Side-chain changes at the interface between a minibinder and a DUF86 domain-containing protein

The starting design was a helical minibinder of 94 residues, modelled with its second and third helices lying against a largely helical surface of the target, a DUF86 domain-containing protein from Oligella.

Target sequence: MSKFDLYEQIEHIKEYAEAILKDTDDIQEEEFRSNRLLQRSLTLDIITLGEIAAVISLKFPDFVKNNKTLPWKDMAAMRHKMVHGYYTIDLAIVWDTVKQDIPRVLESIPQLRKDVIYFNERNLDENLER

Starting design: SRSFREIRRELFERAAEILEKAAEKAAEAEDEEEADEIFVEVIQKIFEIVEEALAEAESKGFSDEELDELYEIYLEFLRRLHKLVREIIKAFAQ

Computed backbone of the complex, before any changes:
């Protein structure tokens, strides 16, 4: 029995977002652009967030359809935006994502947890508990 | 036609083999250029085999639970890939 749990995946999103911000604390763009380890680590972390969002979107389309707490479609597309032509990582997109988007993802987690609870309660009421 | 168990087994075996070969190459890599090649190759291969498995499973109409198992394998190999990439980069970061 698969246990793909929406609430658990939200916690994974939180963990990756926290790691990205921790790794970039006090880092300027010039340092990021000269640090290959950081570039690849952040790229993979952001891609992982995007793939979690993609899987959530595939598994729970009803939840995602009306949820505006996160930009699910934009997150799910992130891998395709960041990695093109086999060898090209768009560092500007990576850095912009870290500075613009990741803090908003993390700030959204408390509301997202409530959204998930509400979604689960509505589905339970509809299907009868007994 | 292939069963869900065959698709799941093949996905797991192919992904594990890709990571194992990448780890072996990383242990023997002599410079950053070789490390970059390993990074690109591993990422590309993992995404390709997972997308193939998910597309086949979807076209065959497998159950939501069966698709969930494939999704969990995918996310697990992303985690393993993350670990391998950090190890490769550490080997050349001094």
């Amino acid at each position: 029995m698969s246990k793909f749990d929406l609430y658990e995946q939200i916690e994974h999103i939180k963990e990756y977002a926290e790691a990205i911000l921790k790794d970039t604390d006090d880092i300027q763009e010039e340092e990021f652009r000269s640090n290959r380890l950081l570039q690849r680590s952040l790229t993979l972390d952001i891609i992982t967030l995007g793939e979690i969002a993609a899987v959530i979107s595939l598994k729970f389309p009803d939840f995602v359809k009306n949820n505006k707490t996160l930009p699910w479609k934009d997150m799910a597309a992130m891998r395709h935006k960041m990695v093109h032509g086999y060898y090209t990582i768009d560092l500007a997109i990576v850095w912009d994502t870290v500075k613009q988007d990741i803090p908003r993802v993390l700030e959204s987690i408390p509301q997202l947890r409530k959204d998930v609870i509400y979604f689960n309660e509505r589905n339970l009421d509809e299907n009868l508990e007994r | 036609s292939r069963s869900f168990r065959e698709i799941r087994r093949e996905l797991f075996e192919r992904a594990a083999e890709i990571l194992e070969k990448a780890a072996e190459k990383a242990a023997e890599a002599e410079d950053e250029e070789e490390a970059d090649e390993i990074f690109v190759e591993v990422i590309q291969k993992i995404f390709e085999i997972v997308e193939e498995a998910l597309a086949e499973a979807e076209s065959k109409g497998f159950s939501d639970e069966e698709l969930d198992e494939l999704y969990e394998i995918y996310l697990e190999f992303l985690r393993r890939l993350h670990k391998l990439v950090r190890e490769i980069i550490k080997a050349f970061a001094q």

Helix 2 of the binder reached from target R36 and R40 to the loop carrying Y86 and Y87, while helix 3 followed the target from L37 to K59. All structures and outcomes described here came from comparing computed predictions, and none was measured. Each variant was made from the baseline, the best design up to that point, and its mutations were carried forward only if it did better.

The first variant was E32->Y/Y71->F/V85->Y. Binder E32, in helix 2, had grazed target R36, while in helix 3, Y71 had rested on target V55 and L58, and V85 on target L44. The variant was predicted to perform worse than the baseline. It could not be placed reliably on the target, and the loss could not be assigned to any one mutation.

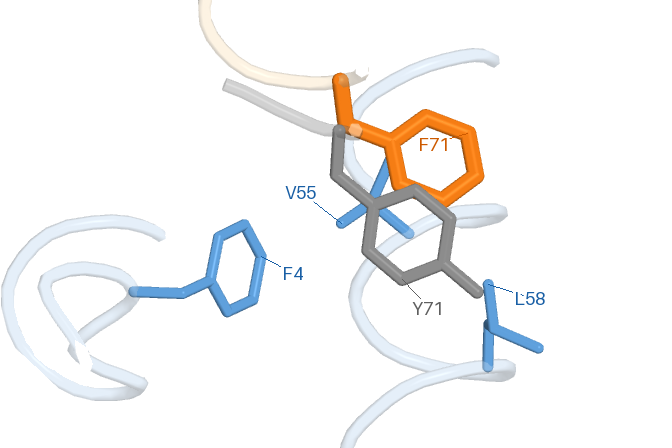
Binder Y71->F beside target F4, V55 and L58, with the old side chain gray, the new one orange and target residues blue. Each close-up shows one of several predicted models, with close polar atoms joined by dashes; a bond that most other predictions lack is treated as absent in the text.

H82->I replaced a helix 3 histidine that lay against target L44 and hydrogen-bonded to target D45. Modelling suggested that the binder lost affinity. No dependable pose emerged, but isoleucine cannot form a side-chain hydrogen bond and may have left the target carboxylate without a polar partner.

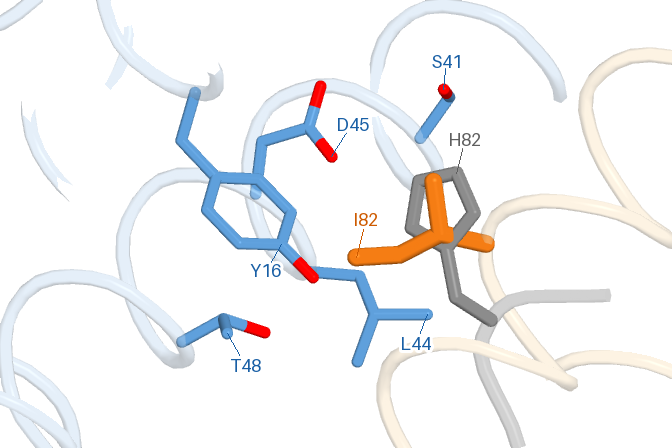
Binder H82->I with target Y16, S41, L44, D45 and T48.

Q44->W enlarged a helix 2 residue that touched target Y86. With it in place, the target was predicted to be engaged about as well as by the baseline. The tryptophan reached target V83, H84, G85 and Y87, but binder D36 lost its salt bridge to target R36, and binder D68 its packing against target K59. These gains and losses may have cancelled.

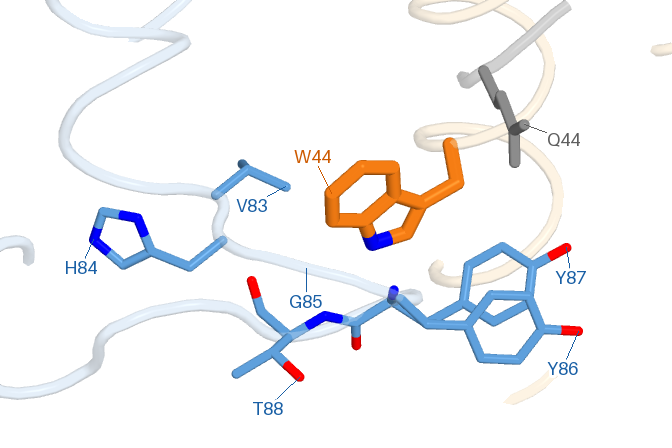
Binder Q44->W beside the target segment from V83 to T88.

In D36->W/F39->T/D64->W, the first two mutations fell in helix 2, where D36 had formed salt bridges with target R36 and R40, and F39 had leaned on target R40 and I89. Binder D64, in helix 3, had no stable contact. Predicted binding worsened greatly, and the binder had no reliable placement. Removing an acid from beside the arginines was a plausible cause, though the variant did not isolate it.

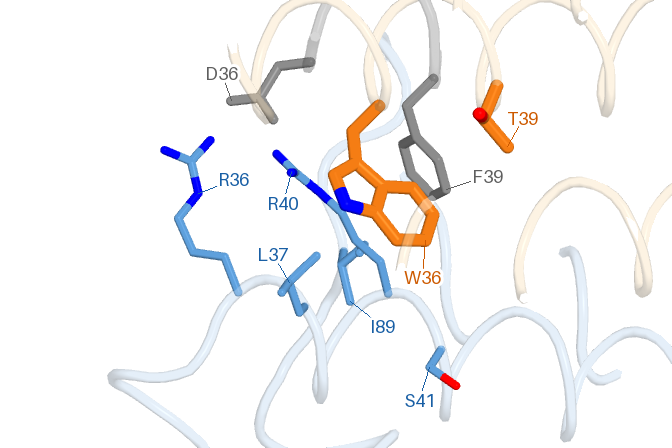
Binder D36->W/F39->T with target R36, L37, R40, S41 and I89.

Y74->Q altered a helix 3 tyrosine that both lay against target E51 and hydrogen-bonded to it. The resulting binder was expected to bind less well, and its position was uncertain. Glutamine can also donate a hydrogen bond, so the reach or ring surface of tyrosine may have been what mattered.

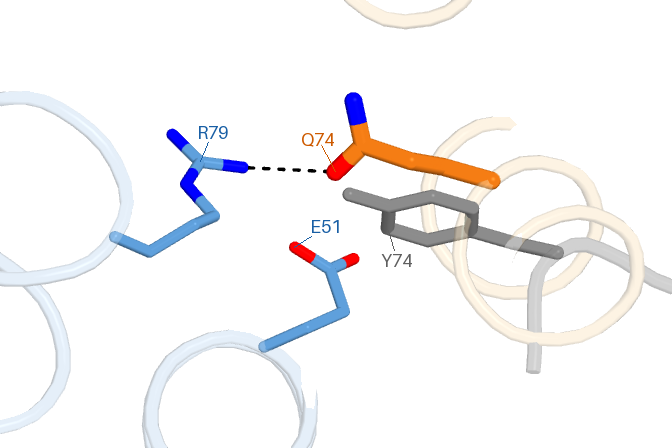
Binder Y74->Q with target E51 and R79.

S3->T/V85->L/I89->M combined a loop position away from the interface with two in helix 3, where V85 had touched target L44 and I89 target L37. Computationally, this variant bound far more favorably than the starting design, and it became the baseline. Binder T3 still made no stable contact, whereas L85 met target R40 and S41, and M89 met target L37 and S41. The longer nonpolar side chains probably filled this region better. Contacts changed elsewhere too: binder I43 gained target Y86, binder F47 traded target R79 for V83, and binder E51 lost its salt bridge to target R79.

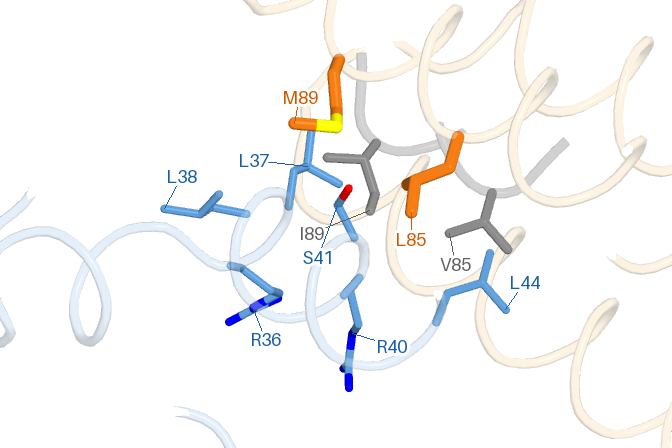
Binder V85->L/I89->M with target R36, L37, L38, R40, S41 and L44.

The next variant was E51->K/Y71->A/L78->V. Binder E51, in helix 2, had hydrogen-bonded to target H84; in helix 3, Y71 had covered target V55 and L58, and L78 target T48 and E51. The variant performed far worse than the baseline in the prediction and gave no trustworthy pose. The effect of the charge reversal could not be separated from that of the two smaller side chains.

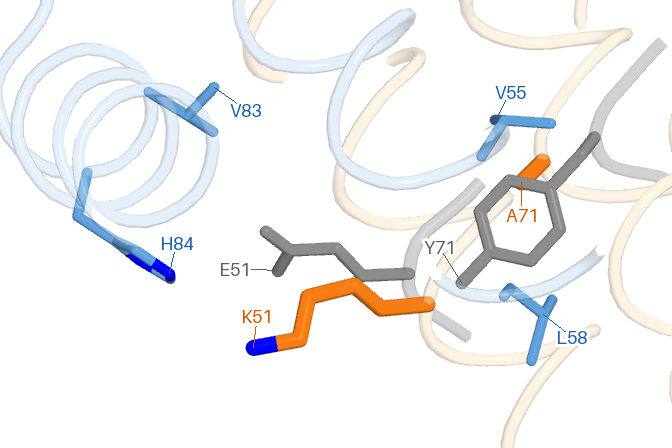
Binder Y71->A/E51->K, laid onto the earlier design's pose, with target V55, L58, V83 and H84.

V40->G removed a helix 2 side chain nestled among target R40, Y86 and Y87. Modelling indicated a large loss of affinity. Glycine only brushed target R40, and binder H82 lost a hydrogen bond to target T48. The mutation likely left a gap beside the tyrosines, and the flexibility of glycine may also have weakened the helix.

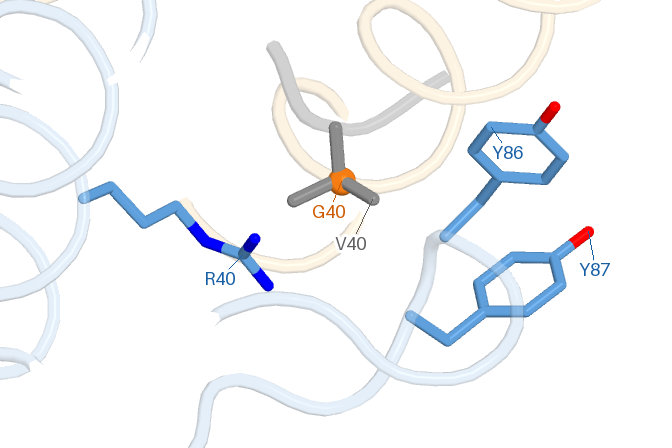
Binder V40->G with target R40, Y86 and Y87.

F39->L/H82->L/I88->Y involved both interface helices. Binder F39 had rested on target Y86 and binder I88 on target L37, while H82 had touched target Y16, L44 and D45 and hydrogen-bonded to D45 and T48. The target was predicted to be engaged far less well than by the baseline. Binder L39 and Y88 only skimmed target L37, and L82 stayed against target L44 and D45 without hydrogen bonds. This agreed with the earlier isoleucine result at position 82, although all three mutations could have contributed.

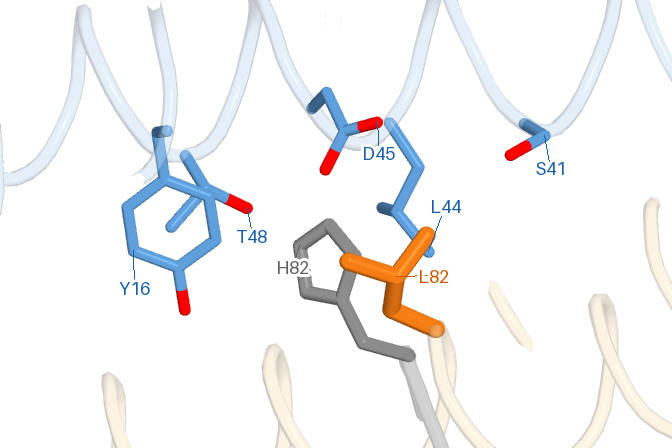
Binder H82->L with target Y16, S41, L44, D45 and T48.

M89->L changed only the helix 3 methionine that lay on target L37 and S41. Predicted binding worsened sharply. Leucine kept target L37 but touched L38 in place of S41. Since isoleucine had not reached S41 either, the long, unbranched methionine seemed to fit this site better than the branched residues, and it probably supplied part of the earlier gain.

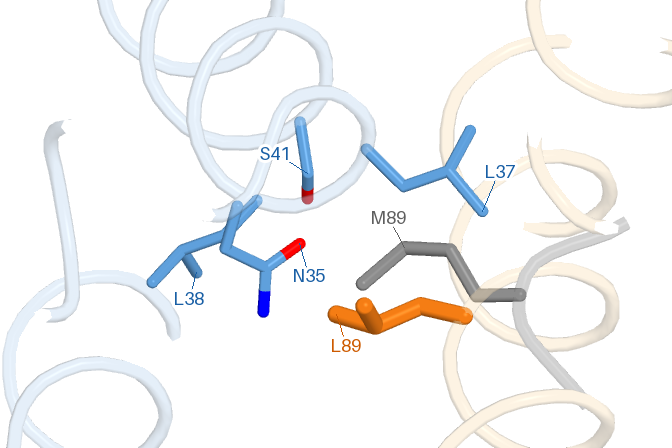
Binder M89->L with target N35, L37, L38 and S41.

H82->K returned to the helix 3 histidine that sat against target Y16 and L44 and hydrogen-bonded to target D45 and T48. This binder was expected to bind better, and it became the baseline. The lysine formed a salt bridge with target D45, although binder D36 lost its bridge to target R36 and binder E72 its hydrogen bond to the backbone of target F4. A full positive charge apparently suited the aspartate better than a largely neutral histidine, consistent with the poor showing of variants with isoleucine or leucine here.

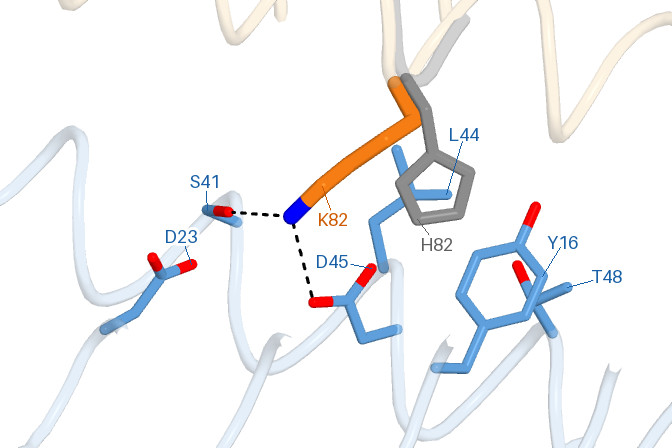
Binder H82->K with target Y16, D23, S41, L44, D45 and T48.

L75->F replaced a helix 3 leucine whose only partner was target E51. The computed binding compared favorably with the baseline, and the mutation was carried forward. Phenylalanine kept target E51 and added F4, I52 and V55, while binder D68 gained contacts with target K3 and F4, including a hydrogen bond to the K3 backbone. The larger ring probably spanned a nonpolar patch between the target's helix and its N-terminal loop.

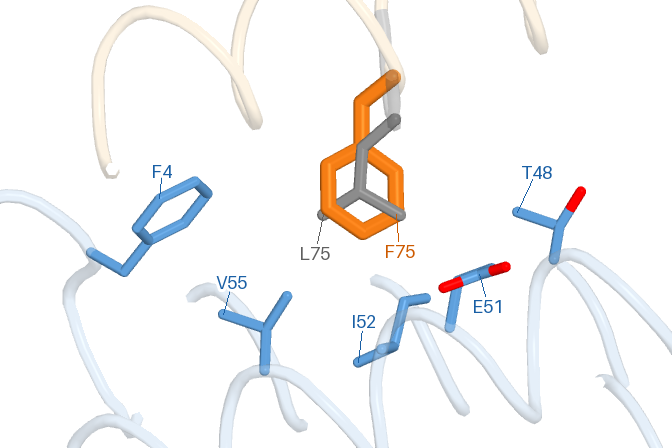
Binder L75->F with target F4, T48, E51, I52 and V55.

F47->M exchanged a helix 2 ring that lay across target I47 and V83. The variant was predicted to perform worse than the baseline. Methionine retained target V83 but not I47, suggesting that a broad ring covered this nonpolar pair better than a slender chain.

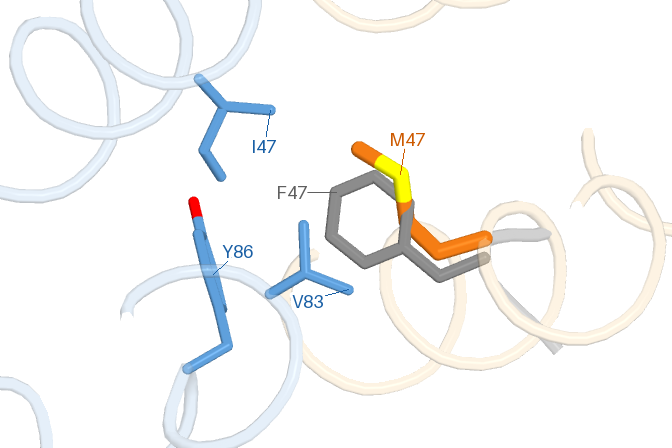
Binder F47->M with target I47, V83 and Y86.

E33->A/A35->V/D36->Q lay wholly in helix 2. Binder E33 and A35 had no lasting contacts, whereas D36 touched target R36 and formed a salt bridge with target R40. Modelling suggested that the binder lost much affinity. Its Q36 hydrogen-bonded to target R36 and touched R40 without a salt bridge, and its V35 grazed that same R40. The pose shifted, and binder F39 and I43 left target Y86. Loss of the charge pair may have loosened this end of the interface, but the other mutations could not be excluded.

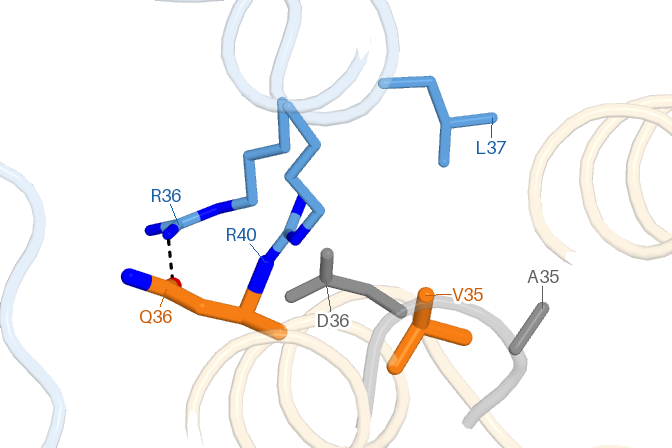
Binder D36->Q/A35->V with target R36, L37 and R40.

V40->G was then applied to the updated baseline, in which the valine still sat among target R40, Y86 and Y87. Predicted engagement of the target was far poorer. Glycine made only faint contact with these residues, and binder E51 and D68 lost hydrogen bonds to target H84 and S2, respectively. The gains in helix 3 evidently had not made the valine dispensable.

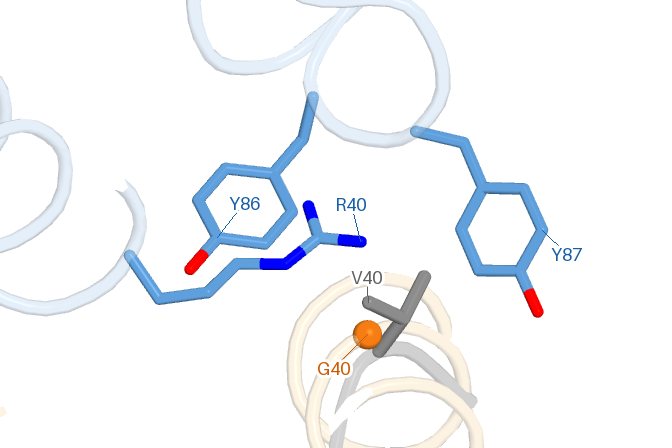
Binder V40->G beside target R40, Y86 and Y87.

E33->A/V40->G/F75->L removed that same valine, changed the noncontacting E33 and reverted the phenylalanine that covered target F4, E51, I52 and V55. Computed binding worsened greatly. Binder G40 scarcely reached target R40 and Y87, and L75 kept only target E51. Glycine alone had already caused a large loss, so any added cost of the other mutations was unresolved.

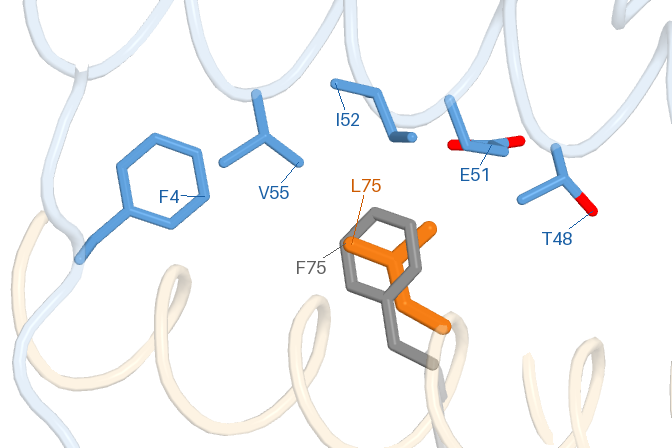
Binder F75->L with target F4, T48, E51, I52 and V55.

Y71->M replaced the helix 3 tyrosine resting on target F4, V55 and L58. The binder was expected to bind about as well as the baseline, which was retained. Methionine touched only target F4. Binder E69 gained contact with target K3, while binder D68 lost its hydrogen bond to target S2 and binder E72 its salt bridge to target K3. The contacts did not readily explain why these losses cost so little.

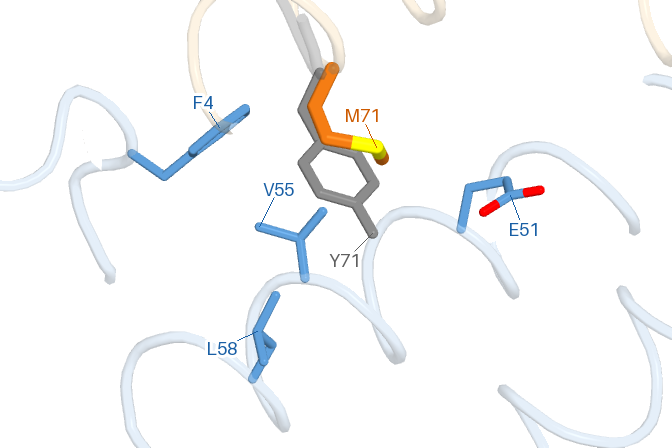
Binder Y71->M with target F4, E51, V55 and L58.

The best design overall carried S3->T/L75->F/H82->K/V85->L/I89->M. It was predicted to bind far better than the starting design, and its interface was modelled with confidence.

Final design: SRTFREIRRELFERAAEILEKAAEKAAEAEDEEEADEIFVEVIQKIFEIVEEALAEAESKGFSDEELDELYEIYFEFLRRLKKLLREIMKAFAQ

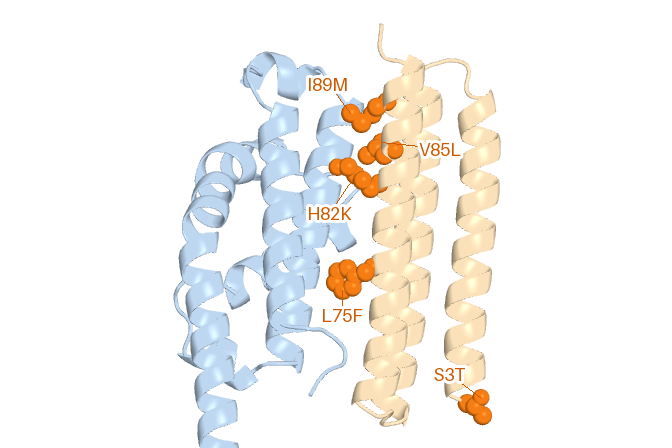
The whole final complex, with the target pale blue, the binder pale orange and the side chains that differ from the start as orange spheres.

Taken together, the predictions favored close nonpolar packing along both helices, with complementary charges opposite target D45 and R40. In binder helix 3, single mutations supported phenylalanine at 75 against target F4, I52 and V55, lysine at 82 beside target D45, methionine at 89 over target L37 and S41, and tyrosine at 74 hydrogen-bonded to target E51. Leucine at 85 belonged to a large gain but was never tested alone. In binder helix 2, the predictions favored valine at 40 against target R40, Y86 and Y87, and phenylalanine at 47 across target I47 and V83. An acid at binder position 36 also seemed preferable, though only on the evidence of combined mutations. Binder positions 44 and 71 were more tolerant, accepting tryptophan and methionine, respectively, with little predicted change. The predictions disfavored glycine at 40, a branched nonpolar residue at 82, leucine at 89, and the replacement of the rings at 47, 74 and 75 by the smaller side chains examined.